A minibinder for a bacterial DUF6998 domain-containing protein

The surface covered in this bacterial DUF6998 domain-containing protein runs along its N-terminal helix, where hydrophobic side chains lie among polar and acidic ones, and extends to a second helix and nearby loops. The binder has 93 residues and meets it with helices 1 and 2, the loop between them, and the long helix 5.

Target sequence: MNIEQMPFIIQELYSIVSVLEASFKGRKFTPHGHLAGSIGEVLASYYYDLELLPCSTKTHAAKTKDNKFVKIKVTQGKSIGISSKPDYLIVIKILPDGSIEEIYNGSGYLAWHNTGKTQRNGQRSISINKLNKLMEDMPINLRIPRVK

Starting binder: MYLEELMEIMENFERILPEYREPFRAIKKVLREEGLDFDSLKDESARREVAREVKRKDPNIDQSEEKLLFMISSVYRQLQLRRIADEWRERNQ

Predicted starting complex, target first:
């Protein structure tokens, strides 16, 4: 796999989205759902030097070289949902230019304990505002280093 | 006109991917020094010659010829997309 090419490929995808939105004003072409999630996992692998796990892996999408297991979530709104307690959690927003904004990077346990009630689908919700507050006191040793 | 847009696209990549500033600066230098614009680079072989010239003039660049070719081709496709969008606007106004 050539992960070094992925930020260029993802930037190109978002440029195509921009062309479509400029051409068909009022229609949204922004990646959503599982597409946005997959893009986020690939971008996180690049920016945080992570190894992607098999798609069937429970809880975590990736791991560091020293075996810290990471769940990656992409936010497009005011909250995210998680269905199990991850060791580490990275939450990102993908900007219109294809770059990322880090919302949360740290303890999955801390995020899990700050979620709301479990919904029928097994997911627990946590707001972006709450995630931002938790990051204010996140120890450096609980964060996954951003290498890019 | 094409040169200005090309430089803008590369500067955007430099902002988004700061780890690639050095190779993009080297590419811009070759394009300026050789008097090349992106219309002359329609073919992949022409873009490969730019990549080779970058490596020749700056052998300490970390990126391989193939990586440089990929980067130059990414910039070229971005310019193509801008041209397509402009053409659509003109035809639909």
């Amino acid at each position: 796999m050539n992960i070094e090419q992925m930020p260029f490929i993802i930037q190109e995808l978002y440029s195509i989205v921009s062309v479509l939105e400029a051409s068909f004003k009022g229609r949204k072409f922004t990646p959503h759902g599982h597409l946005a999630g997959s893009i986020g996992e690939v971008l996180a692998s690049y920016y945080y030097d992570l190894e992607l796990l098999p798609c069937s892996t429970k809880t975590h999408a990736a791991k560091t070289k020293d075996n810290k297991f990471v769940k990656i979530k992409v936010t497009q709104g005011k909250s995210i949902g998680i269905s199990s307690k991850p060791d580490y959690l990275i939450v990102i927003k993908i900007l219109p230019d294809g770059s990322i904004e880090e919302i949360y990077n740290g303890s999955g346990y801390l995020a899990w304990h700050n979620t709301g009630k479990t919904q029928r689908n097994g997911q627990r919700s946590i707001s972006i505002n709450k995630l931002n507050k938790l990051m204010e006191d996140m120890p450096i040793n609980l964060r996954i280093p951003r290498v890019k | 006109m094409y040169l200005e847009e090309l430089m803008e696209i590369m500067e955007n990549f430099e902002r988004i991917l700061p780890e690639y500033r050095e190779p993009f600066r080297a590419i811009k230098k070759v394009l300026r020094e050789e008097g090349l614009d992106f219309d002359s680079l329609k073919d992949e072989s022409a873009r490969r010659e730019v990549a080779r010239e970058v490596k020749r003039k700056d052998p300490n660049i970390d990126q391989s010829e193939e990586k440089l070719l990929f980067m130059i081709s990414s910039v070229y496709r971005q310019l193509q997309l801008r041209r397509i969008a402009d053409e659509w606007r003109e035809r639909n106004q």

All structures and outcomes are computed rather than measured, each effect coming from a comparison of predicted interfaces. Every trial mutates the reference, the best binder so far, and is ranked against it. Residues belong to the binder unless identified as the target's.

The first trial, S74V in helix 5, ranks level with the starting design and is not kept. Serine only grazes target F8, whereas valine rests against it. Meanwhile R77 stops packing against target E12, so the gain and the loss may cancel.

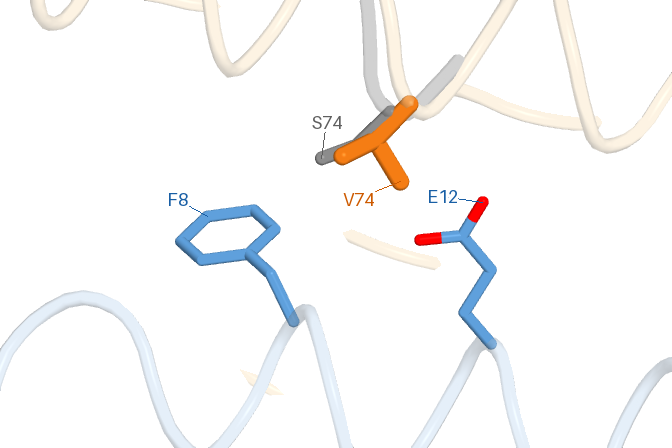
S74V beside target F8 and E12, with the old side chain gray, the new one orange and target residues blue. The close-ups each come from a single predicted structure, whose polar contacts are dashed; a bond that most other predictions lack is treated as absent in the text.

K67M, also in helix 5, ranks far higher and becomes the reference. Lysine donates a hydrogen bond to the backbone of target E4. Methionine gives that up and lies across target E4, Q5 and F8. Its flexible, uncharged side chain probably covers this patch without the cost of taking a charge out of water.

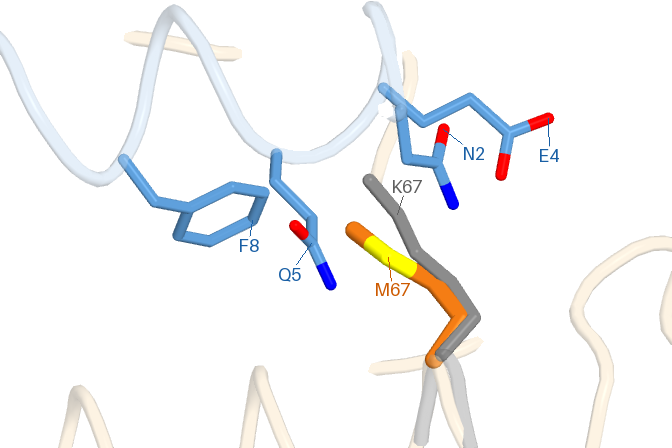
K67M with target N2, E4, Q5 and F8.

Together, R15N and F70L rank lower. In helix 1, the short, neutral asparagine loses the salt bridge from R15 to target D97. In helix 5, leucine retains phenylalanine's contacts with target Q5 and F8 but falls short of target I9. Either loss could be responsible.

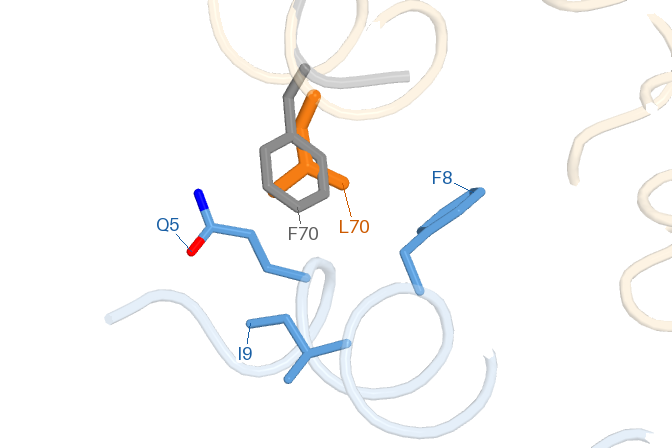
F70L with target Q5, F8 and I9.

Pairing I16V in helix 1 with F70W lowers the rank. Valine touches target Q11 and S99 in addition to D97, tryptophan meets the same residues as phenylalanine, and L81 gains contact with target S15 and V19. These contacts do not explain the decline.

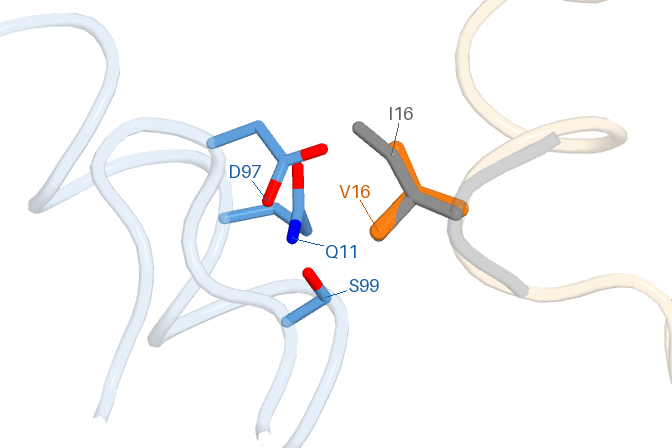
I16V with target Q11, D97 and S99.

L81E in helix 5 leaves the rank about unchanged, and the reference stands. Like leucine, glutamate lies against target I16, but it brings a negative charge near target E12. Q78 also trades its hydrogen bond to target S15 for simple packing. The position seems tolerant, perhaps because a carboxylate here can stay hydrated.

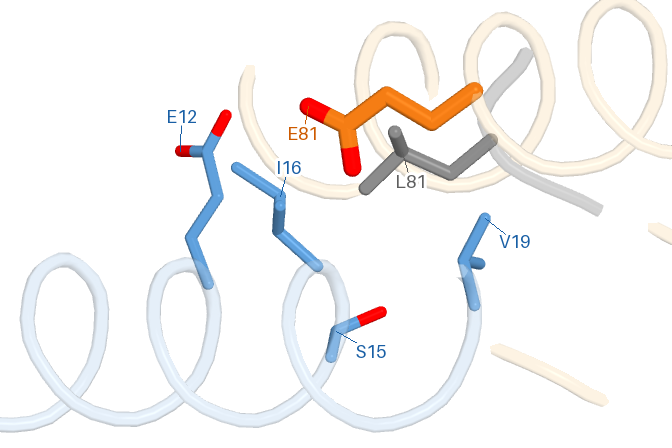
L81E among target E12, S15, I16 and V19.

With M71F in helix 5, the design ranks lower. Both side chains contact target F8, but once phenylalanine is present, M67 no longer does. The rigid ring may crowd this neighbor, one helical turn away, off their shared partner.

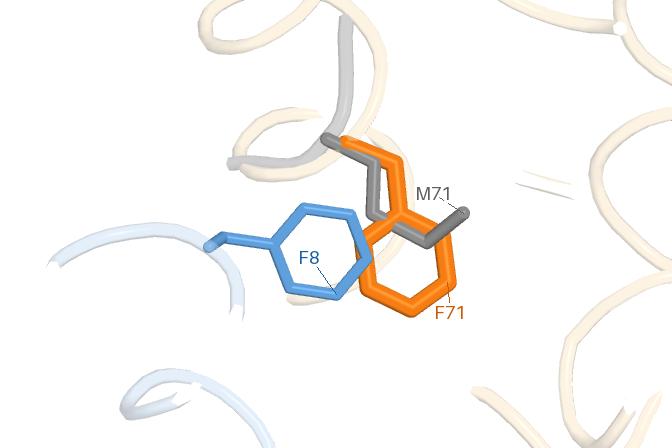
M71F beside target F8.

The helix 2 mutations E19P and F24L together rank far lower. Proline stays against target K148 but loses glutamate's hydrogen bond and packing with target Y46, which Y20 takes over. Leucine loses phenylalanine's contact with target F8. Proline also restricts the backbone, so altered local geometry may add to these losses.

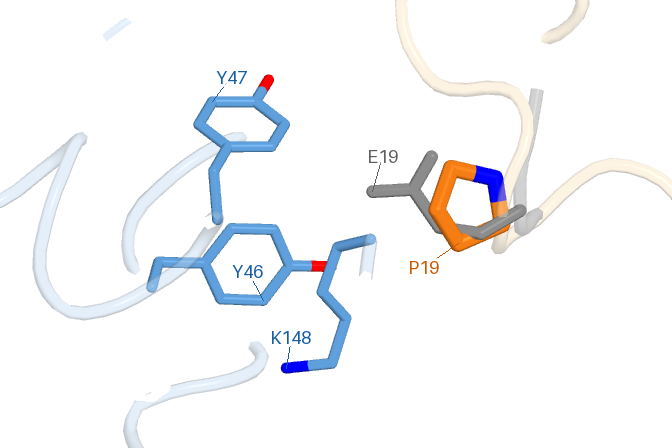
E19P with target Y46, Y47 and K148.

Combining F24L with L81M gives a lower rank. Position 24 again lets go of target F8, while methionine keeps the contact with target I16 and extends to V19. S74 gains packing with target F8 and a hydrogen bond to target E12, but R77 loses its packing on that glutamate and Q78 its hydrogen bond to target S15. The missing ring is a plausible cause, though it is not tested alone.

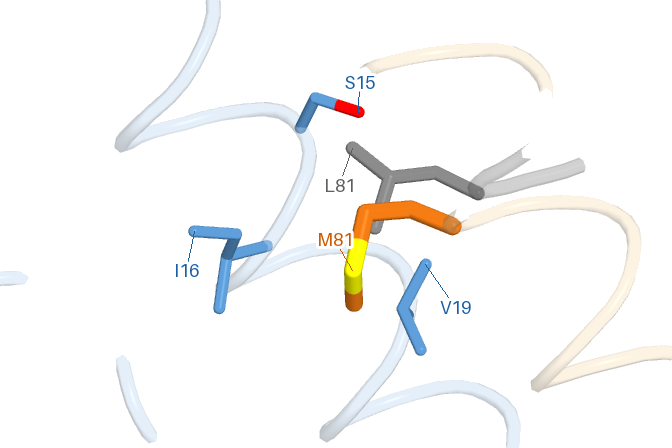
L81M with target S15, I16 and V19.

I84L and A85S, neighbors in helix 5, rank higher, and both pass into the reference. Neither isoleucine nor leucine at 84 touches the target consistently in this comparison, and serine sits against target V19 as alanine does. The visible difference is at L81, which now also reaches target S15 and V19. The helix may settle more closely, although the same added contacts accompanied a decline with I16V and F70W.

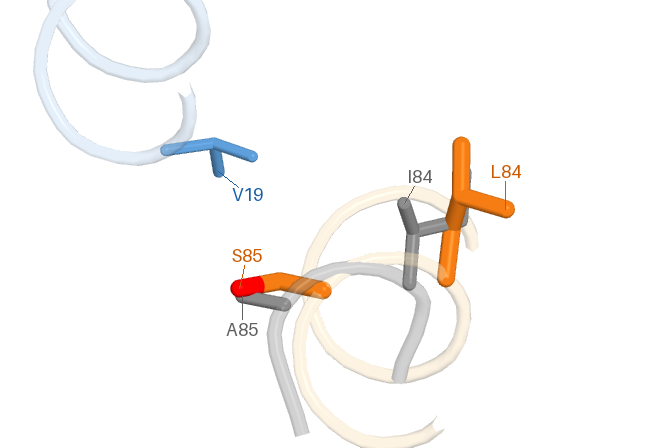
I84L and A85S near target V19.

The design carrying F70H and R89W ranks lower. Histidine preserves the packing with target Q5, F8 and I9 and adds a hydrogen bond to the backbone of that glutamine. Near the end of helix 5, tryptophan just brushes target K25, where arginine had no stable partner. Burying a more polar ring at 70 may cost more than the bond repays, but R89W could also contribute.

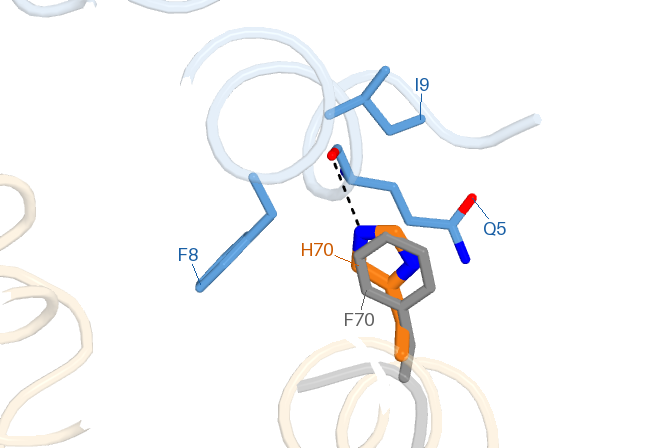
F70H with target Q5, F8 and I9.

L17P, in the loop between helices 1 and 2, ranks far lower. Leucine nestles against target P7 and F8, whereas proline leaves both and only skims target Y46. A new hydrogen bond from S74 to target E12 apparently cannot make up for the lost hydrophobic cover or the stiffer loop.

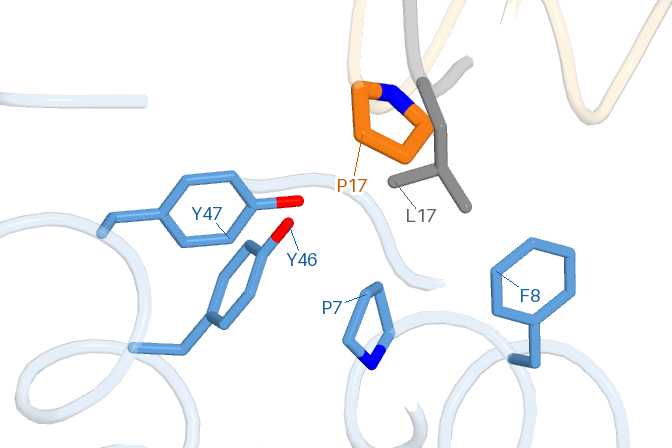
L17P with target P7, F8, Y46 and Y47.

M67H sends the rank far lower. Histidine stays on target E4 but loses methionine's reach to target Q5 and F8. Lysine also lacks that packing, which suggests that position 67 needs a pliable, nonpolar side chain spanning the whole patch.

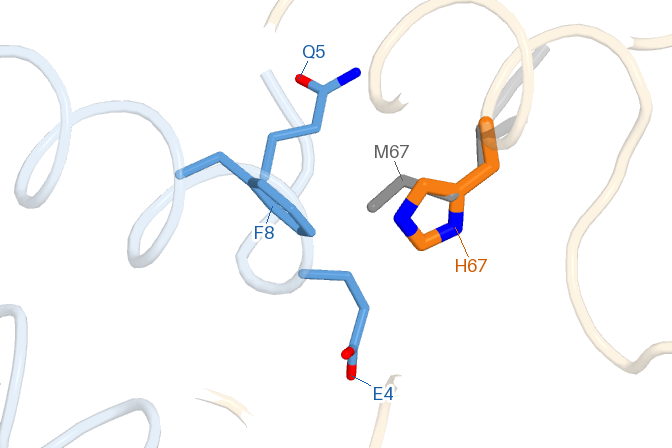
M67H with target E4, Q5 and F8.

When F24L is paired with R89T, the result ranks lower. Neither arginine nor threonine at 89 holds a lasting contact here, while leucine once more fails to reach target F8. Every design with F24L has fallen, whatever its companion, which points to the value of the ring without isolating it.

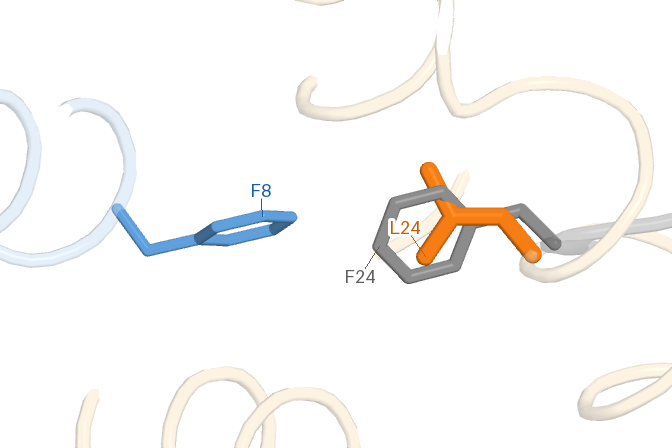
F24L beside target F8.

F13N in helix 1 and W88I in helix 5 rank higher together and form the new reference. Asparagine replaces packing against target F8 and Q11 with a hydrogen bond to that glutamine. Isoleucine sits on target A22, whereas tryptophan lay on the target's S23 and F24. Elsewhere, L17 reaches target Y47, E19 forms a salt bridge with target K148, and S74 bonds to target E12, although Q78 loses its bond to target S15. Removing bulky rings may let the binder reseat itself, but neither mutation can be credited alone.

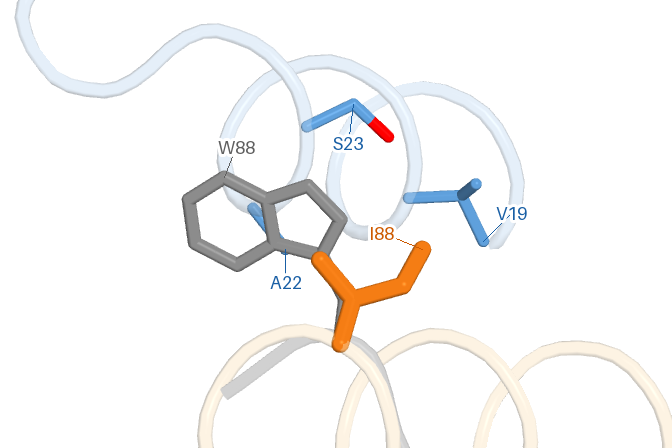
W88I with target V19, A22 and S23, the old binder laid onto the new pose.

I16L with S85A ranks on a par with the reference and is not adopted. Leucine keeps the contact with target S99 but not D97, and alanine meets target V19 as serine does. Y20 gains packing with target Y46, while R89 loses a hydrogen bond to the backbone of target S18. Unless the mutations offset each other, the hydroxyl at 85 seems to matter little.

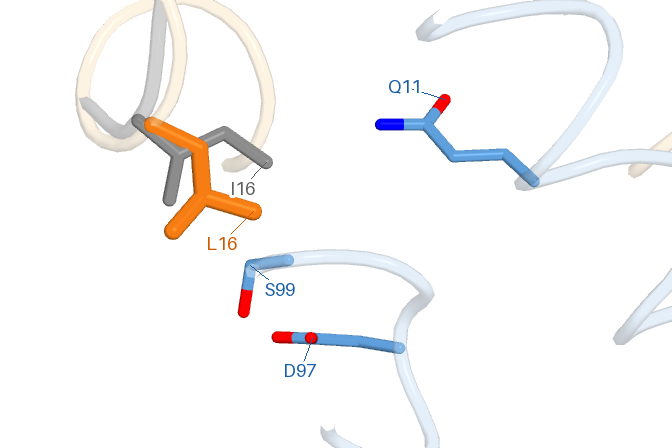
I16L with target Q11, D97 and S99.

Tried on the present reference, L17P ranks lower. Proline now holds on to target P7 and Y46, which may explain the smaller drop, but it loses leucine's contacts with target F8 and Y47. The hydrogen bond from N13 to target Q11 and the salt bridge from E19 to target K148 also disappear, suggesting that the loop helps position the helices on either side.

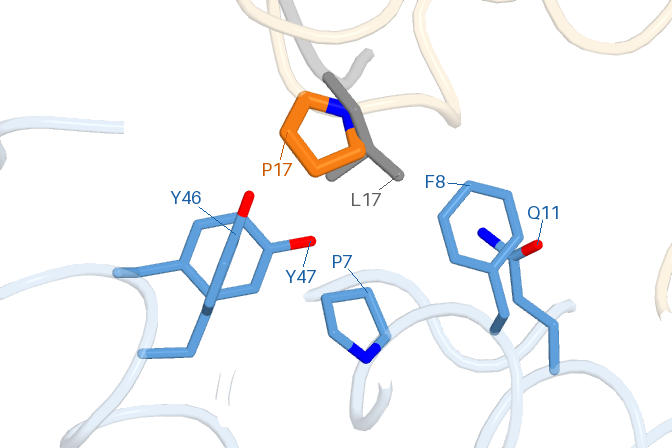
L17P with target P7, F8, Q11, Y46 and Y47.

The best design overall carries F13N, K67M, I84L, A85S and W88I. It ranks far higher than the start, and its interface is predicted with confidence.

Final binder: MYLEELMEIMENNERILPEYREPFRAIKKVLREEGLDFDSLKDESARREVAREVKRKDPNIDQSEEMLLFMISSVYRQLQLRRLSDEIRERNQ

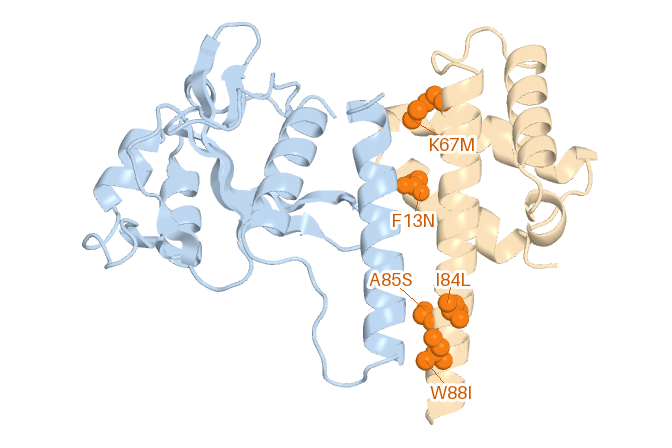
The whole final complex, with the target pale blue, the binder pale orange and side chains that differ from the start as orange spheres.

The predictions favor a binder that surrounds target F8 with well-fitted hydrophobic side chains. The clearest cases are methionine at 67, leucine at 17, and methionine over phenylalanine at 71. Paired mutations also support keeping phenylalanine at 24 and 70, and Y20 completes the enclosure. Around it, the favored design matches polar partners: N13 with target Q11, R15 with target D97, E19 with target Y46 and K148, and S74 and R77 with target E12. Farther along helix 5, small or aliphatic residues at 84, 85 and 88 cover target V19 and A22, and positions 74 and 81 allow some variation. The predictions argue against proline at 17 and lysine or histidine at 67 and, less certainly, against proline at 19 and bulky aromatic rings at 13 and 88.